Designing a nanobody against a CdiI immunity protein domain

How can one binder satisfy a surface that mixes oily side chains with charges of both signs? This site, on a CdiI immunity protein domain-containing protein from Polyangiaceae, presents that mixture across helices and loops. Covering nonpolar groups releases water, but polar groups that lose their water need new partners. Every structure and binding effect described here is computed, and none is measured.

Target sequence: MVKTQLAAIRRLCADLGLPEGGPYTQDWAYELPEEFRSEAHFYRYVDAYQNAAYGDLERQVLVELTLDVVNDLMQRDGGTGEAAWSTLATVIRRHPGLHRDQVEYWASFDADLEDAFTLTPLVRELWNELYGA

Starting nanobody sequence: QVQLVESGGRLVQTGGSLRLSCAASGDIDSIDILGWFRQAPGKEREFVAAIIVEDDKTYYADSVAGRFTISRDNAKNTVALQMNSLKPEDTAIYYCAAIFVLGLKNSKVYWGQGTQVTVSS

Structure prediction before any mutation:
Amino acid sequence: MVKTQLAAIRRLCADLGLPEGGPYTQDWAYELPEEFRSEAHFYRYVDAYQNAAYGDLERQVLVELTLDVVNDLMQRDGGTGEAAWSTLATVIRRHPGLHRDQVEYWASFDADLEDAFTLTPLVRELWNELYGA
Amino acid sequence: QVQLVESGGRLVQTGGSLRLSCAASGDIDSIDILGWFRQAPGKEREFVAAIIVEDDKTYYADSVAGRFTISRDNAKNTVALQMNSLKPEDTAIYYCAAIFVLGLKNSKVYWGQGTQVTVSS
């Protein structure tokens, strides 16, 4: 069982054939090469989320990775991005407490929408659904 | 809180060798990465070498690969940098760093005060 975020990232890299970042990498998911941020890889990561051998840390890493990829897909092709977002939202709804901090980060409540992520309007809707009063 | 204390920096001649040491103390149980960075006058701080605490995997900047070796003593939470075949361009203040990976987009870095290495002709 992995005990740190770094160990979870490194395990997923080994299991999924993804490049590890260097020791200076501060945003591993964002810095993945484009070939690992495709629609096909998104669904591969969603499938990995189902792996019973993974714990909370691996699942948090997979959600962060898939958020980055869906945001890219939304920027390239809205239809592909919307389908991927619908799938990812379903994944997040299974464990809303586990993913709360990531949803809050991508909701970007401290920023105006023109300065926030492409995905932010959809993430704000999900946040209100899951954590709103 | 993490405290980092470097030692070993001094004046050496080109082609010489030098060993830097750094001792980490305080809340050290969750350190993910120990490393060395350097800053020459008028330049930005640059990466030199790092070691992953979990498995001792090492990383080096291209400019020092093959000449410098990073190592760690598990019992002492000490990281060392063995520097061989030193060149004048290695002249810099060398900083020990302890890196905690707190989240995918969130790391905390603690720095030592630095130790001066000067390589003369």

Residues are numbered sequentially along each chain, without an antibody numbering scheme. Mutations are always in the nanobody, whose binding loops are CDR1, CDR2 and CDR3. Each mutant is compared with the parent sequence, meaning the best design up to that point.

1. For isoleucine 33 to valine in CDR1 with asparagine 106 to aspartate in CDR3, the predicted binding outlook is neutral. Ile33 rests against the target's Leu6 and Pro23, which valine, one carbon shorter, only grazes. Position 106 just brushes target Gln26 either way, while binder Leu104 gains contact with target Gln5. These small shifts may offset each other, and the parent sequence stays.

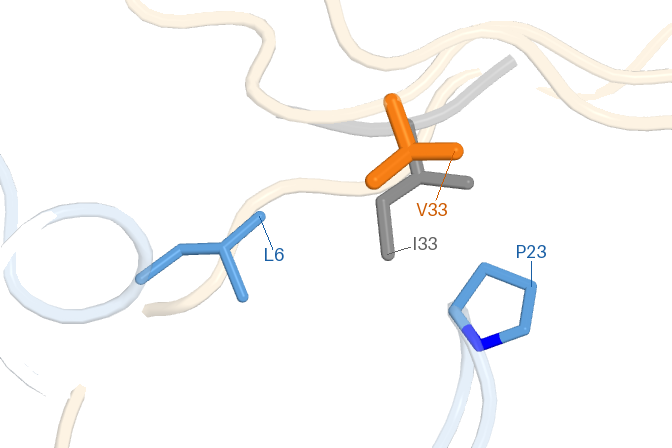
Isoleucine 33 to valine beside target Leu6 and Pro23, with the old side chain gray, the new one orange and target residues blue. Dashes in these pictures mark polar contacts in a single prediction; the text counts only contacts that most of the models share.

2. With lysine 105 to valine in CDR3, predicted affinity decreases. The binder's Lys105 lies against the target's Asp27, Glu64 and Tyr105 and forms salt bridges with Asp27, Glu64 and Asp68. Valine has neither the reach nor the positive charge for this acidic cluster, which probably explains why the mutant has no reliable modelled pose. The lysine is kept.

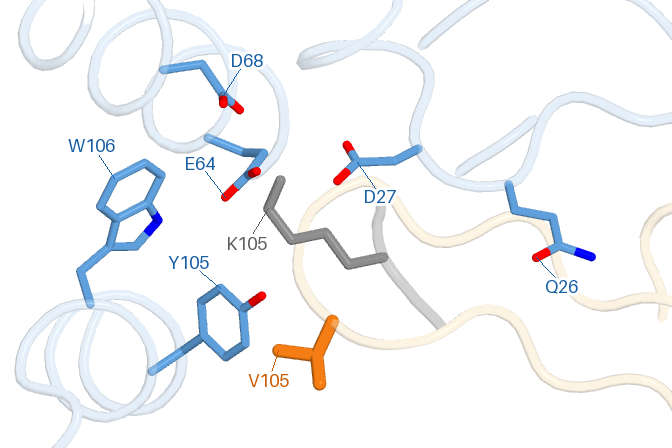
Lysine 105 to valine, with target residues including Asp27, Glu64, Asp68 and Tyr105.

3. Introduced together into CDR1, aspartate 32 to leucine and isoleucine 33 to valine are a predicted setback for binding. Both original residues touch target Leu6, so an oily leucine might seem a natural fit, yet no dependable pose emerges. Val33 is tolerated in mutant 1, which casts suspicion on Leu32, although that mutation is not tested alone. Neither is kept.

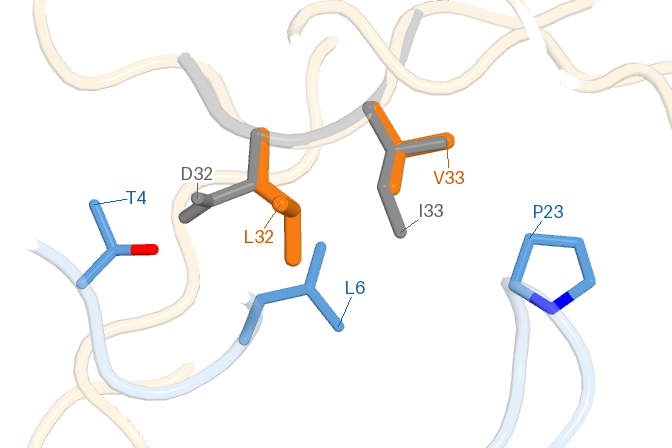
Aspartate 32 to leucine and isoleucine 33 to valine, overlaid on the parent's pose near target Thr4, Leu6 and Pro23.

4. For tyrosine 59 to tryptophan in CDR2 with leucine 104 to arginine in CDR3, the computed outlook is negative. In the parent, Tyr59 covers target Pro23, and Leu104 nestles among target Ile9, Trp28, Val61 and Glu64. The mutant cannot be placed with confidence. Arginine may be too polar for that largely oily pocket, or tryptophan too bulky beside the proline, and the pair is discarded.

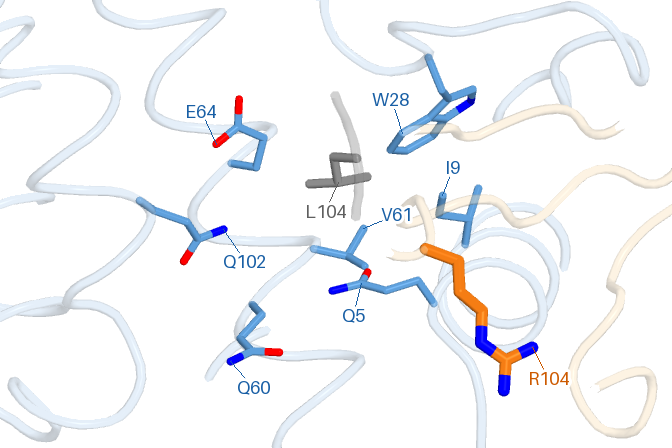
Leucine 104 to arginine, overlaid on the parent's pose among target residues including Ile9, Trp28, Val61 and Glu64.

5. With serine 107 to tyrosine in CDR3, predicted affinity increases. Serine makes no lasting contact with the target. Tyrosine reaches the target's Thr25 and Gln26, lying against both and hydrogen bonding to the Thr25 backbone. The gain plausibly comes from putting an idle position to work on this loop, and the mutant becomes the parent sequence.

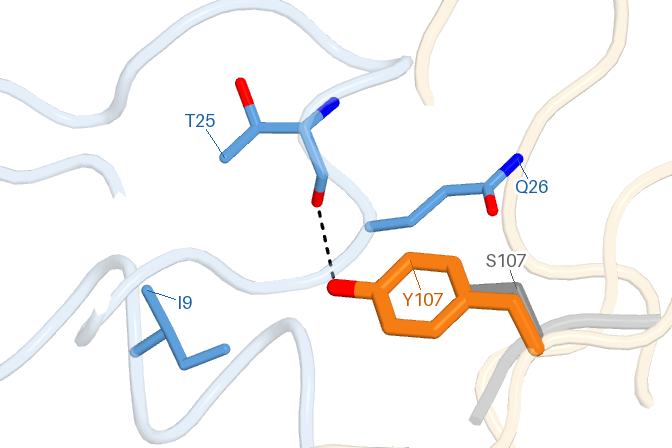
Serine 107 to tyrosine, with target Ile9, Thr25 and Gln26.

6. Introduced together, isoleucine 33 to valine and isoleucine 99 to lysine in CDR3 are a predicted improvement. Lys99 keeps the isoleucine's contact with target Tyr24 and adds hydrogen bonds to the backbone of target Pro23 and Thr25. Lysine suits such a spot because its carbon chain can lie along a ring while its amino group reaches backbone carbonyls. Val33 shifts from target Leu6 and Pro23 to Tyr24, which also gains hydrogen bonds with the backbone of binder Gly35 and Ala97, and packing from Ala97. Binder Val101 lets go of target Leu6, and binder Tyr107 of target Thr25. A closer fit around Tyr24 seems to outweigh these losses, and both mutations are carried forward.

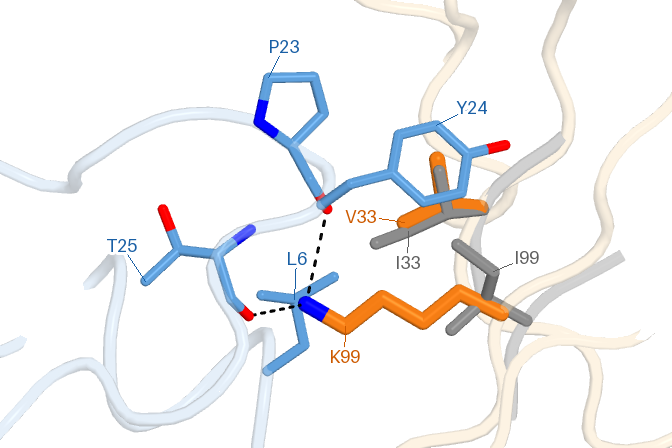
Isoleucine 33 to valine and isoleucine 99 to lysine, with target Leu6, Pro23, Tyr24 and Thr25.

7. For lysine 105 to threonine with asparagine 106 to arginine, the predicted outlook is strongly negative. Threonine removes the charge that pairs with target Asp27, Glu64 and Asp68, while arginine replaces a residue with no stable target contact. The model finds no convincing pose, suggesting that a positive charge next door cannot stand in for the lysine. The parent sequence stays.

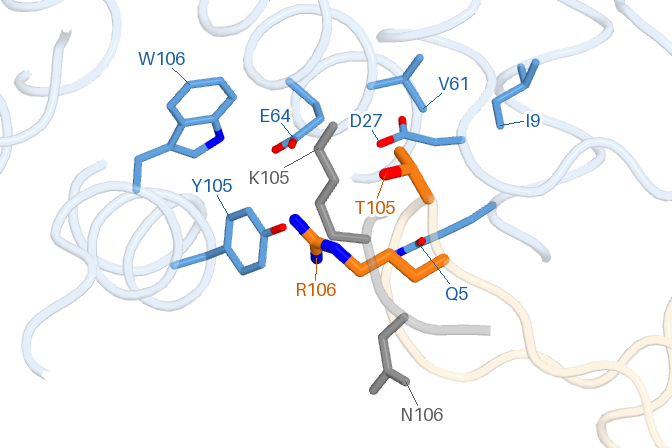
Lysine 105 to threonine and asparagine 106 to arginine, overlaid on the parent's pose near target residues including Asp27, Glu64 and Tyr105.

8. With lysine 105 to threonine alone, predicted affinity falls. The salt bridges disappear, and threonine makes only a glancing contact with target Glu64. Since both oily valine and polar threonine fare worse here, the acidic cluster appears to need length and positive charge. Lys105 remains.

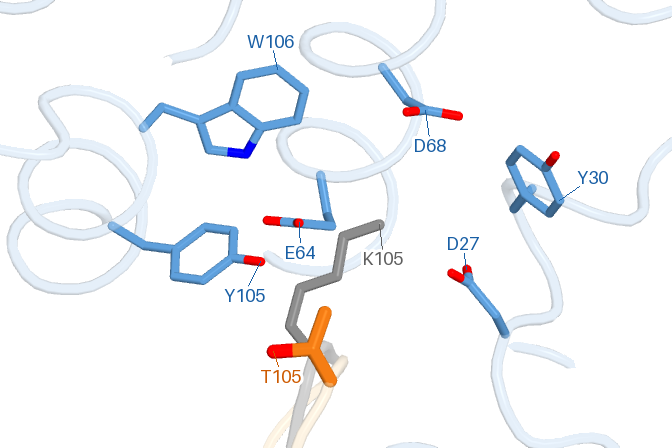
Lysine 105 to threonine, with target residues including Asp27, Glu64, Asp68 and Tyr105.

9. Introduced together, glycine 35 to arginine in CDR1 and isoleucine 52 to leucine in CDR2 are a large predicted setback. The parent's Gly35 hydrogen bonds through its backbone to target Tyr24, and its Ile52 touches target Leu6 and Arg10. The mutant has no trustworthy pose. Arginine could crowd the space that glycine leaves for the tyrosine, though leucine's different branching may contribute. Both are dropped.

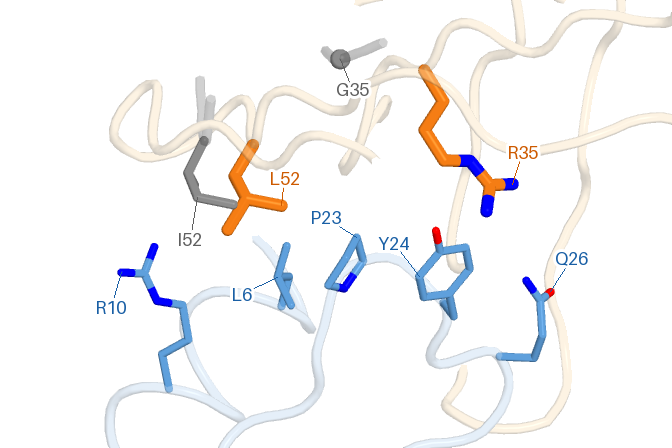
Isoleucine 52 to leucine and glycine 35 to arginine, with target residues including Leu6, Arg10 and Tyr24.

10. For leucine 104 to isoleucine with tyrosine 107 to phenylalanine, the computed outlook is neutral. Ile104 keeps the parent's contacts with target Gln60, Val61 and Glu64, loses Ile9, and packs against Gln5 in place of a backbone hydrogen bond to it. Phe107 still leans on target Gln26 but lacks the hydroxyl with which tyrosine now hydrogen bonds to that residue. Nonpolar contact may therefore matter more than these hydrogen bonds. With no clear gain, the parent sequence stays.

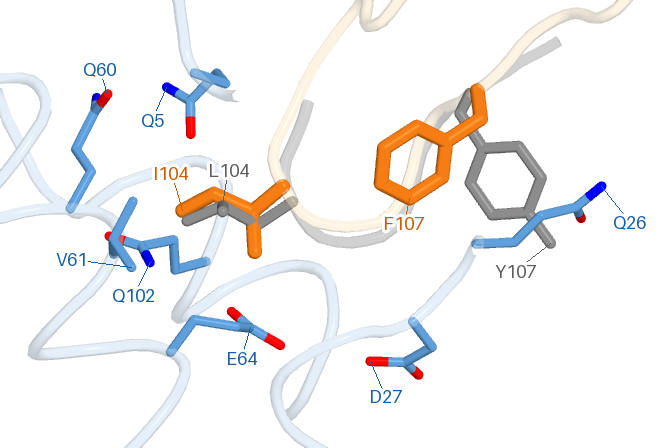
Leucine 104 to isoleucine and tyrosine 107 to phenylalanine, with target residues including Gln5, Gln26, Val61 and Glu64.

11. With valine 33 back to isoleucine and tyrosine 107 to arginine, predicted affinity drops sharply. In the parent, Val33 sits against target Tyr24 and Tyr107 against target Gln26, but the mutant's placement is uncertain. Isoleucine is compatible with the earlier designs, yet it might crowd Tyr24 now that Lys99 is present. Alternatively, a flexible, charged arginine may cover Gln26 poorly. Neither is adopted.

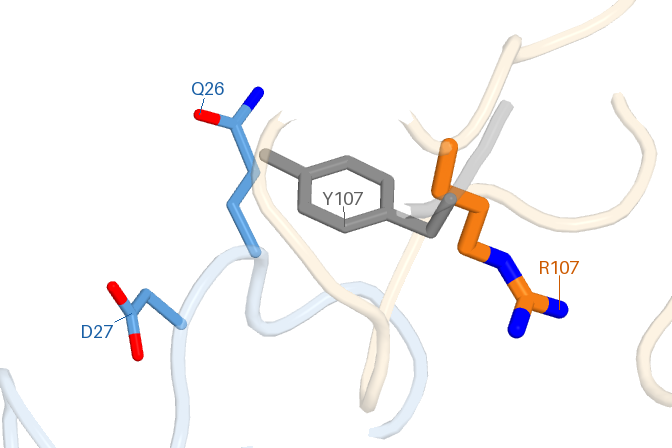
Tyrosine 107 to arginine, overlaid on the parent's pose beside target Gln26 and Asp27.

12. Introduced together, glycine 35 to serine and lysine 57 to threonine in CDR2 are a major setback for predicted binding. Lys57 lies near the target's like-charged Arg10, so removing it might be expected to relieve repulsion, yet no credible pose results. As in mutant 9, position 35 acquires a side chain where the backbone meets target Tyr24. Even serine may be too large there, although neither mutant isolates the effect. The parent sequence stays.

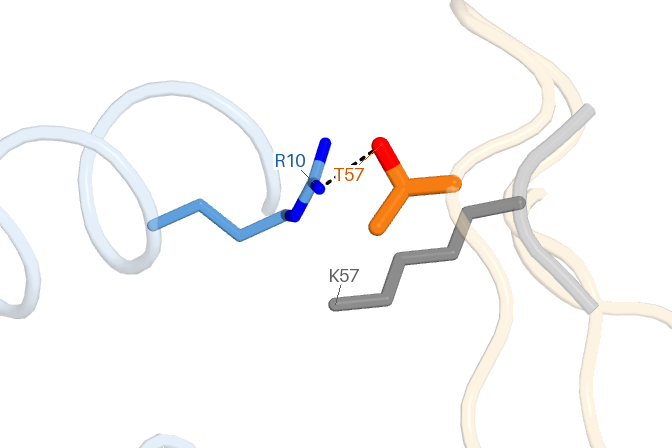
Lysine 57 to threonine beside target Arg10.

13. For leucine 34 to methionine in CDR1 with tyrosine 107 to valine, the predicted outlook is strongly positive. Methionine, like leucine, only skims target Tyr24, and valine keeps the packing on target Gln26 without the hydrogen bond. Binder Leu104 gains contact with target Trp28 and gives up its backbone hydrogen bond to target Gln5, while binder Ile52 leaves target Leu6. CDR3 may seat better, but the contacts do not explain so large a gain or show which mutation supplies it. Both enter the parent sequence.

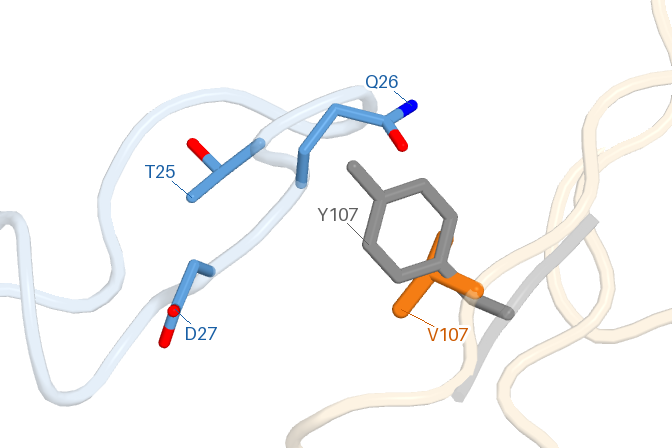
Tyrosine 107 to valine, with target Thr25, Gln26 and Asp27.

14. With aspartate 55 to tyrosine and tyrosine 59 to threonine, both in CDR2, predicted affinity decreases greatly. Tyr55 rests on target Arg10 but cannot replace the aspartate's salt bridge, and binder Glu54 also leaves Arg10 for target Thr4. Thr59 still touches target Pro23. Binder Leu104 regains its backbone hydrogen bond to target Gln5 but loses target Ile9 and Trp28. Lost charge pairing and a looser pocket are plausible causes, and the pair is not retained.

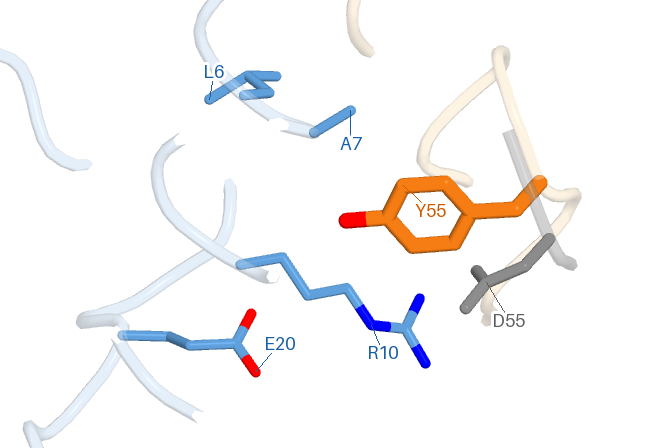
Aspartate 55 to tyrosine, with target Leu6, Ala7, Arg10 and Glu20.

15. Introduced alone, asparagine 106 to arginine is a predicted setback. Neither residue holds a steady contact with the target, so the contacts offer no explanation, and an effect on loop shape is only a possibility. The result suggests that arginine also adds to the loss in mutant 7. Asn106 stays.

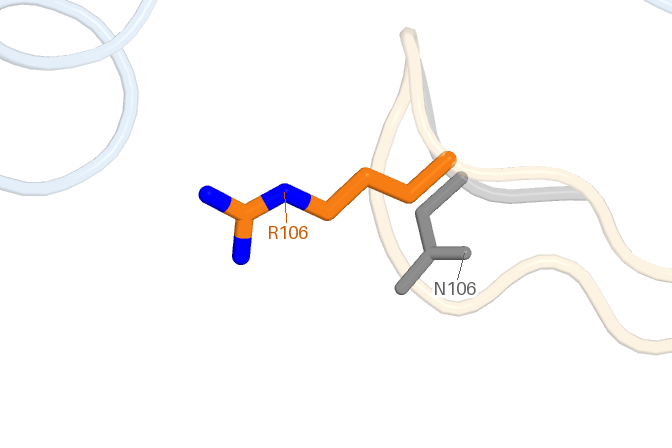
Asparagine 106 to arginine, with no target residue close enough to be drawn.

The best design overall is mutant 13, which carries isoleucine 33 to valine, leucine 34 to methionine, isoleucine 99 to lysine and serine 107 to valine. It is predicted to bind far better than the starting nanobody, and its interface is modelled with confidence.

Final sequence: QVQLVESGGRLVQTGGSLRLSCAASGDIDSIDVMGWFRQAPGKEREFVAAIIVEDDKTYYADSVAGRFTISRDNAKNTVALQMNSLKPEDTAIYYCAAKFVLGLKNVKVYWGQGTQVTVSS

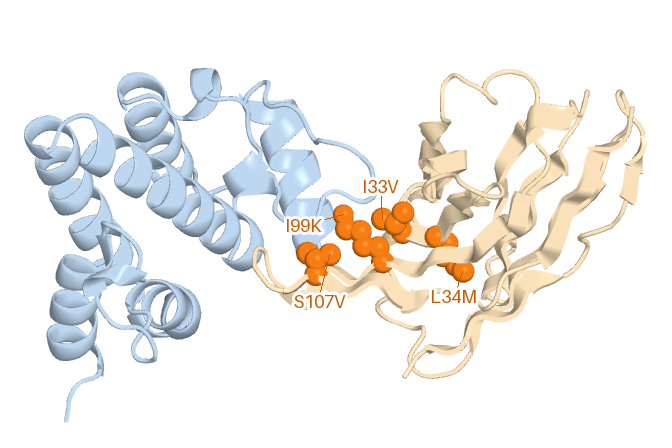
The final complex, with the target pale blue, the nanobody pale orange and side chains that differ from the start shown as orange spheres.

The predictions favor a binder that wraps the target's Pro23 and Tyr24 in nonpolar and aromatic side chains, here Val33, Phe37, Phe47, Ala50, Tyr59, Ala97 and Val109. Glycine at binder position 35 appears to leave room for Tyr24, while Lys99 bonds to the neighboring target backbone. They also favor a branched nonpolar residue at 104 for the pocket around target Ile9, Trp28 and Val61, and an uncharged residue at 107 that packs on target Gln26.

For the charged patches, the predictions favor a long, positive Lys105 facing target Asp27, Glu64 and Asp68, and acidic residues at 54 and 55 facing target Arg10. The clearest things to avoid are a short, uncharged residue at 105 and arginine at 106. Paired mutations also argue, less firmly, against leucine at 32, a side chain at 35, loss of the acid at 55, and arginine at 104 or 107.